The target is an ESAT-6-like protein from Nocardiaceae. The site runs along its helices, where nonpolar and aromatic side chains lie among acidic ones.

Target sequence: MRCDPEQMHATATRISDLADEFWDDVETLRRDAESLMTAEWTGDASRTHAALWAEWVDSARQVAGALTEDAGLLHQAATEYRRTDDQNAGSISGTRLNMDF

The starting binder is an 86-residue, two-helix miniprotein that cannot be placed reliably on the target.

Starting sequence: MKKELKKLSKKEKKNYLKIFEKFINYLDMFIEAWSELYEILKNSDNSSDLTEKLIKIPEKRLKLLFKAKKQTEKIAKVLKELIEEE

Predicted starting complex, target first:
Amino acid sequence: MRCDPEQMHATATRISDLADEFWDDVETLRRDAESLMTAEWTGDASRTHAALWAEWVDSARQVAGALTEDAGLLHQAATEYRRTDDQNAGSISGTRLNMDF
Amino acid sequence: MKKELKKLSKKEKKNYLKIFEKFINYLDMFIEAWSELYEILKNSDNSSDLTEKLIKIPEKRLKLLFKAKKQTEKIAKVLKELIEEE
């Protein structure tokens, strides 16, 4: 079974769209949590809770950023698979896509 | 974390649970998409350098996604338990 560039493009697009939606919802949660902590909770407990939420949001932000970058790399890879197949070279060279993976 | 989440009203706990369950659904859809890509690359007859480099992407991302899902599920579980205790 060989790699299907069109399926890679479709998957990359789906990942990018989901990452954008995910990021928007993460920002909404961050704002809601910050508003709750400043309005409802005070003192050391509020600051400890804020640090927990900030850690979770930072982890979620890293996921969203990585997935967006990966989608771009997958689109480039799919294009290279397509171009090489069109040239009928018989094998795909890794040198064109020797990015940091 | 349980002590801090107890301070939320029942309405706030239910709202946050709904949001975290939505995030779990996103993470499941990401895991599905990356697993599909992993299988495409793993089952490829082409053992080129490109394929070997590309397969590392879903391997790394699946690890990140499962870790994030476990963290999110832990928070959601605590919220469910607190809501049921009321």

Every structure and outcome here is computed, so treat each as a plausible estimate that no experiment has checked. Swaps are always in the binder, and each trial is compared with the parent, the best design so far.

## Trial 1: Positions 43 and 54

What does N43R+L54M do? Predicted binding is about the same, and the parent stays. The swaps add a positive charge to helix 1 and a flexible side chain to helix 2, but neither design docks convincingly enough to compare contacts.

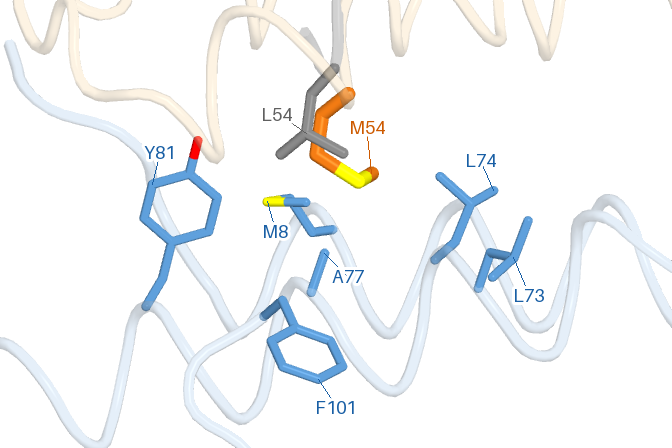
L54M is shown with the old side chain gray, the new one orange and target residues blue, including Leu74, Ala77 and Tyr81. Only one of the repeated predictions is pictured each time, with dashes for its possible hydrogen bonds; the text follows the consensus of the predictions, so the two can differ.

## Trial 2: Position 64

How does L64F fare? It makes no appreciable predicted difference and is dropped. With an aromatic ring at this spot on helix 2, the binder's placement remains uncertain.

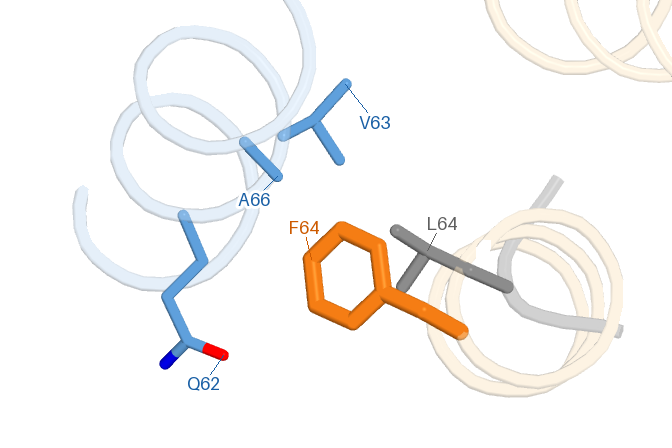
L64F is shown with target Gln62, Val63 and Ala66.

## Trial 3: Positions 26, 53 and 61

What follows from Y26D+K53A+R61E? The prediction hardly moves, so the parent stays. Both helices become more negative, but without a reliable pose this says little about what these positions need.

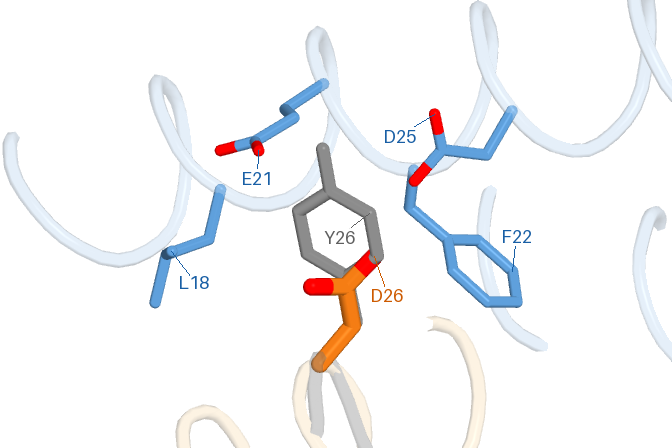
Y26D appears with target Leu18, Glu21, Phe22 and Asp25.

## Trial 4: Positions 16, 22 and 36

Does Y16F+K22E+E36D change anything? Predicted binding stays about level, and the swaps are dropped. Contacts can now be described along helix 1: binder Phe16 rests against target Leu36 and Trp53, binder Asp36 pairs with target Arg14, and binder Glu22 has no lasting partner. These bring no clear advantage.

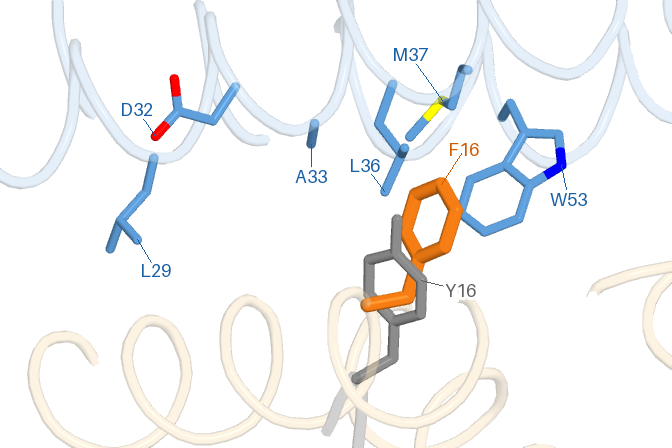
Y16F is drawn with target residues including Leu29, Leu36 and Trp53.

## Trial 5: Position 19

What happens with I19D? It gives a large predicted gain and becomes the parent. The binder now has a defined pose, though its Asp19, on helix 1, only grazes target Leu29. That contact does not explain the gain. Perhaps replacing a nonpolar side chain with a charged one helps determine which helix face meets the target.

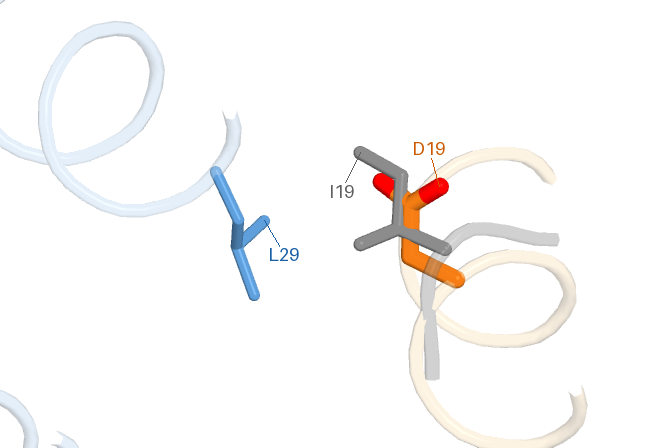
I19D is shown beside target Leu29.

## Trial 6: Positions 30, 54 and 64

How does F30V+L54F+L64F compare? Predicted binding is far weaker, and the set is discarded. In the parent, binder Phe30 lies against target Leu18, Ala19, Phe22 and Leu67. On helix 2, binder Leu54 meets target Ala77 and Tyr81, and binder Leu64 meets target Val63. After the swaps, reliable docking is lost. Valine may leave a hollow while the new rings crowd their neighbours, but no single swap can be blamed.

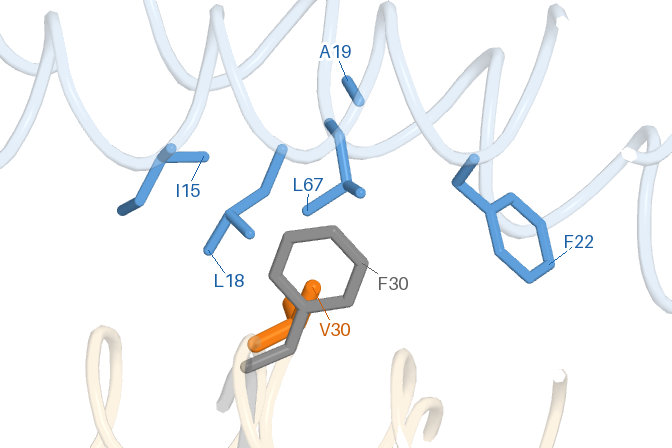
F30V appears with target Ile15, Leu18, Ala19, Phe22 and Leu67.

## Trial 7: Positions 12 and 71

What is the effect of E12D+Q71E? The pair is expected to hurt and is not kept. Binder residue 12 still touches target Leu36. On helix 2, binder Glu71 keeps glutamine's hydrogen bond to target Ser59 but loses its packing against target Trp56, and binder Arg61 parts from target Leu67. The reduced packing may account for the loss.

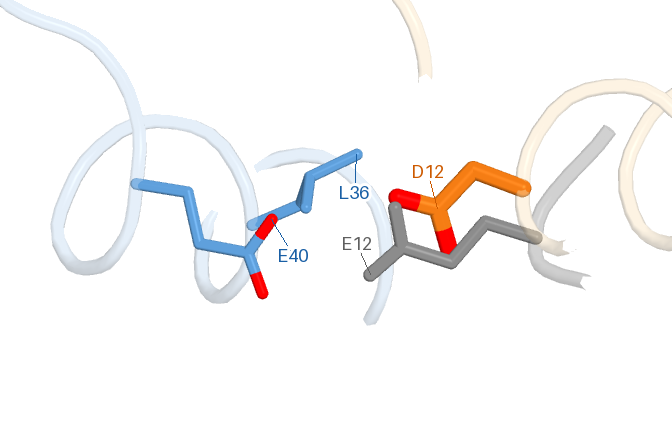
E12D is shown with target Leu36 and Glu40.

## Trial 8: Positions 20 and 43

Where does F20Y+N43S lead? It brings a large predicted loss, so the parent stays. Binder Phe20, on helix 1, sits among target Leu29, Trp53 and Trp56, whereas tyrosine keeps only the tryptophans. Binder residue 43 brushes target Met1 either way. Contacts near the binder's N-terminus rearrange, and its Arg61 loses target Leu67. A hydroxyl may suit the nonpolar cluster poorly, though that swap is not tested alone.

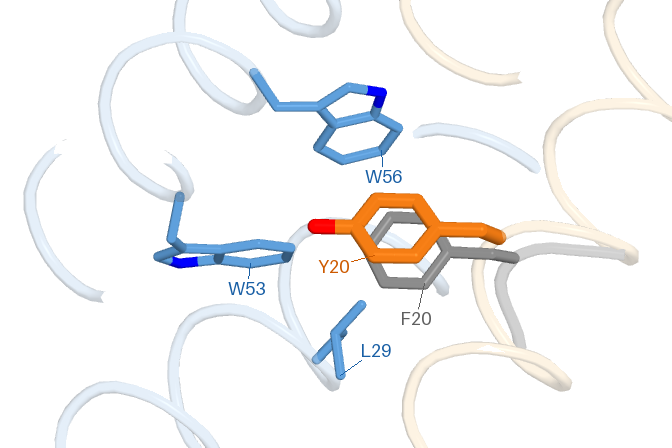
F20Y is drawn with target Leu29, Trp53 and Trp56.

## Trial 9: Positions 5, 9 and 40

What comes of L5I+S9T+I40V? Predicted binding is stronger, and all three helix 1 swaps carry forward. Binder residues 5 and 9 have no lasting contacts before or after. Binder Ile40 only skims target Cys3, while valine packs against target Met1 and Leu97.

The pose also shifts: binder Tyr16 hydrogen-bonds to target His49 and binder Leu65 reaches target Val63, although binder Asp19 nears the like-charged target Asp32. The gain may come from this overall reseating.

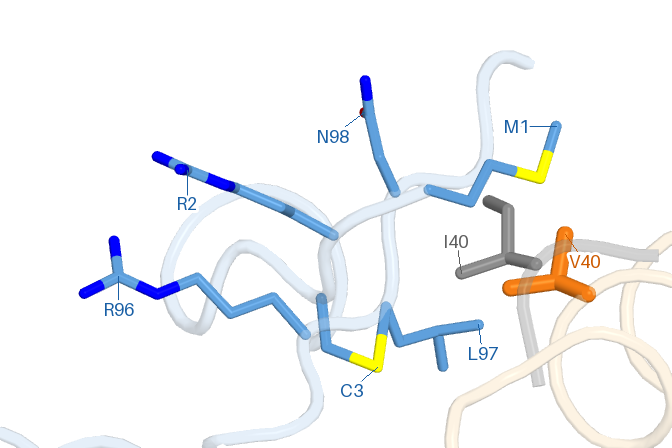
I40V appears with target residues including Met1, Cys3 and Leu97.

## Trial 10: Position 40

Does V40M matter? Predicted binding is essentially unchanged, so valine stays. Methionine trades target Met1 and Leu97 for Cys3 and Met8, and contacts appear elsewhere, including binder Phe30 with target Val63. This position seems to tolerate different nonpolar side chains.

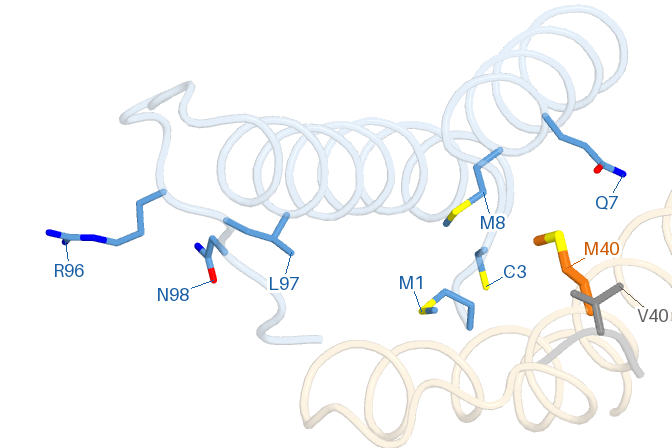
V40M is shown with target residues including Met1, Cys3, Met8 and Leu97.

## Trial 11: Position 61

How does R61Y turn out? It is expected to hurt greatly and is rejected. Binder Arg61, on helix 2, lies along target Ala66, Leu67 and Asp70 and forms a salt bridge with that aspartate. Tyrosine keeps these neighbours and hydrogen-bonds to them, but has no positive charge. Packing also shifts elsewhere, with binder Trp34 leaving target Asp70. The new hydrogen bonds apparently cannot replace the charge pair.

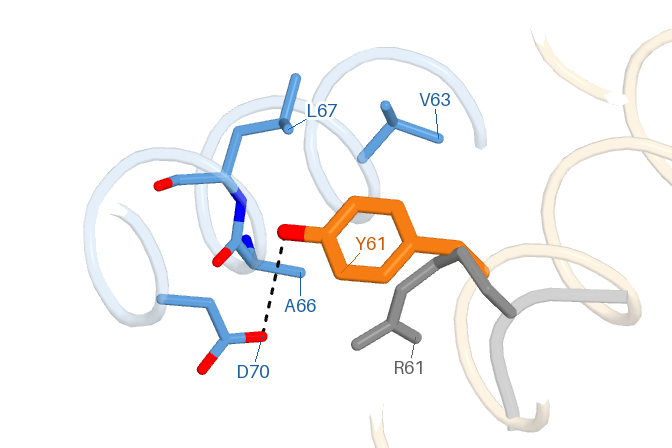
R61Y is drawn with target Val63, Ala66, Leu67 and Asp70.

## Trial 12: Positions 45 and 50

What does D45G+L50N bring? The result is a predicted loss, and the parent stays. Binder residue 45, in the loop, has no steady partner in either form. On helix 2, binder Leu50 covers target Ala77, Glu80 and Tyr81, while asparagine loses the alanine. Poorer nonpolar packing, a floppier loop or both could be responsible.

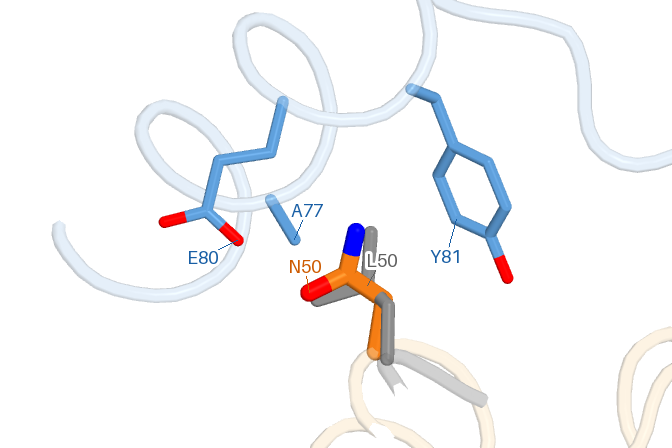
L50N appears with target Ala77, Glu80 and Tyr81.

## Trial 13: Position 2

What about K2R? It is neutral in the prediction and is not kept. Both side chains are positive, and neither engages the target from the start of helix 1.

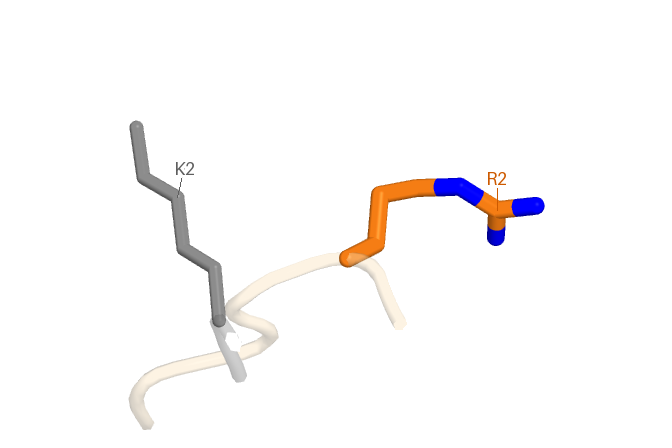
K2R is shown with the old binder overlaid on the new pose and no target residue near enough to draw.

## Trial 14: Positions 8 and 46

How does L8Q+N46D perform? It is expected to help, and both swaps enter the parent. Binder residue 8, on helix 1, gives up its contact with target Leu36, while loop residue 46 goes from having no partner to brushing target Tyr81. Binder Lys13 now settles against target Leu36 and Trp41, although binder Glu12 approaches the like-charged target Glu40. The benefit may be indirect and cannot be assigned to either swap.

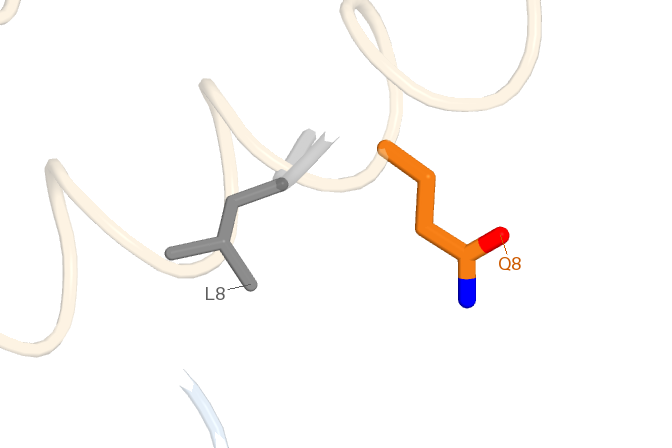
L8Q is shown with the old binder superimposed on the new pose and no target residue within drawing range.

## Trial 15: Positions 9 and 64

What results from T9A+L64I? Predicted binding is weaker, and the pair is dropped. Binder Thr9 hydrogen-bonds to target Glu40 in this parent, which alanine's side chain cannot do. Binder Leu64 packs against target Gln62 and Val63, whereas isoleucine, branching closer to the backbone, scarcely reaches the valine. Binder Arg61 also loses target Leu67. Either swap could contribute.

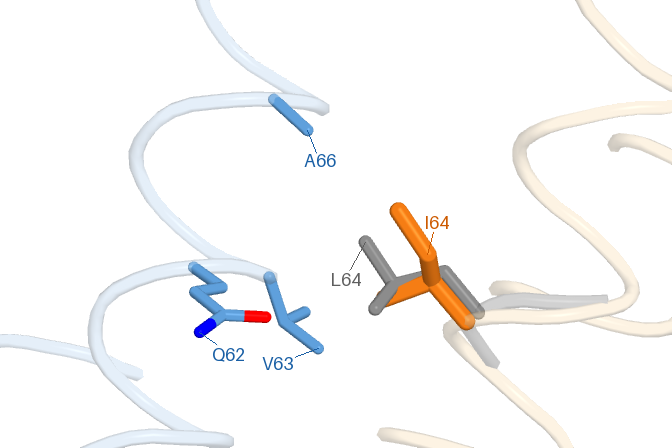
L64I is drawn with target Gln62, Val63 and Ala66.

## Trial 16: Positions 26, 32 and 82

What does Y26M+E32Q+L82Y change? It causes a large predicted loss, so the parent stays. Methionine keeps binder Tyr26's packing against target Glu21, Phe22 and Asp25 but lacks its hydrogen bond to the aspartate. Binder residue 32 stays out of contact. Near the end of helix 2, binder Tyr82 retains target Ala45 and adds packing and a hydrogen bond with target Trp41. Meanwhile, binder Lys13 loses that tryptophan and binder Leu27 loses target Val63. The missing bond and disturbed packing plausibly outweigh the additions.

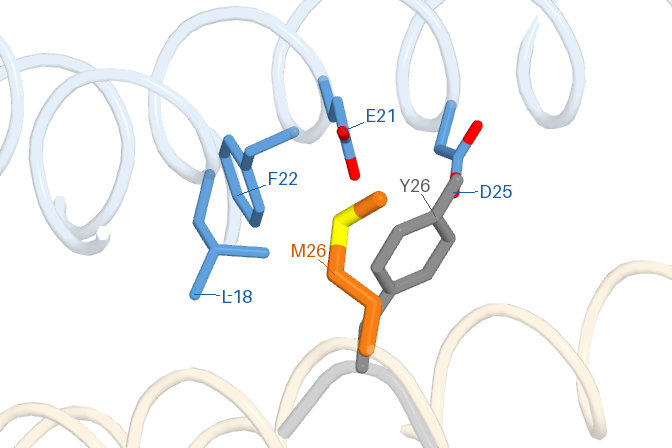
Y26M appears with target Leu18, Glu21, Phe22 and Asp25.

## The resulting design

The best design comes from trial 14 and carries L5I+L8Q+S9T+I19D+I40V+N46D. Its predicted binding is far stronger than the starting binder's, and its interface is confidently modelled.

Final sequence: MKKEIKKQTKKEKKNYLKDFEKFINYLDMFIEAWSELYEVLKNSDDSSDLTEKLIKIPEKRLKLLFKAKKQTEKIAKVLKELIEEE

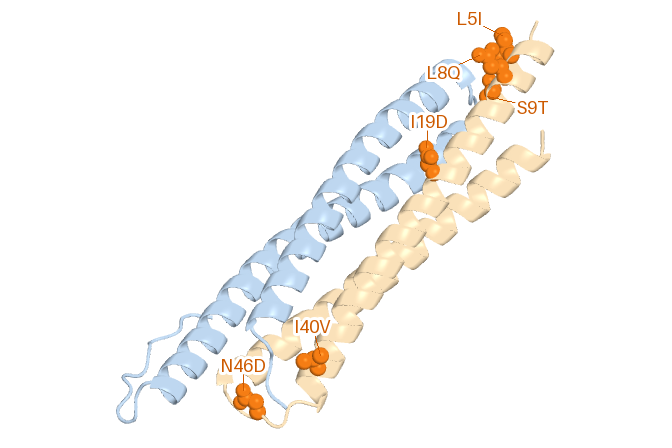
The whole complex shows the target in pale blue, the binder in pale orange and side chains changed from the start as orange spheres.

## What this target wants

The predictions favor a long nonpolar face spanning both binder helices. Helix 1 supplies aromatic Tyr16, Phe20, Phe23, Tyr26, Phe30 and Trp34, which cover target residues including Phe22, Leu29, Trp53, Trp56 and Leu67. Helix 2 adds aliphatic Leu50, Leu54, Leu64 and Ile75.

They also favor matched polar partners, most clearly binder Arg61 with target Asp70. Hydroxyls on binder Thr9, Tyr16 and Tyr26 can bond to target Glu40, His49 and Asp25, respectively. Aspartate at binder position 19 is strongly preferred to isoleucine, despite making little contact, while positions 2 and 40 tolerate similar side chains.

The clearest thing to avoid is trading binder Arg61's charge for a neutral ring. Combined swaps also argue, less directly, against shrinking binder Phe30, adding polarity at its positions 20 or 50, or removing its hydroxyls at 9 and 26.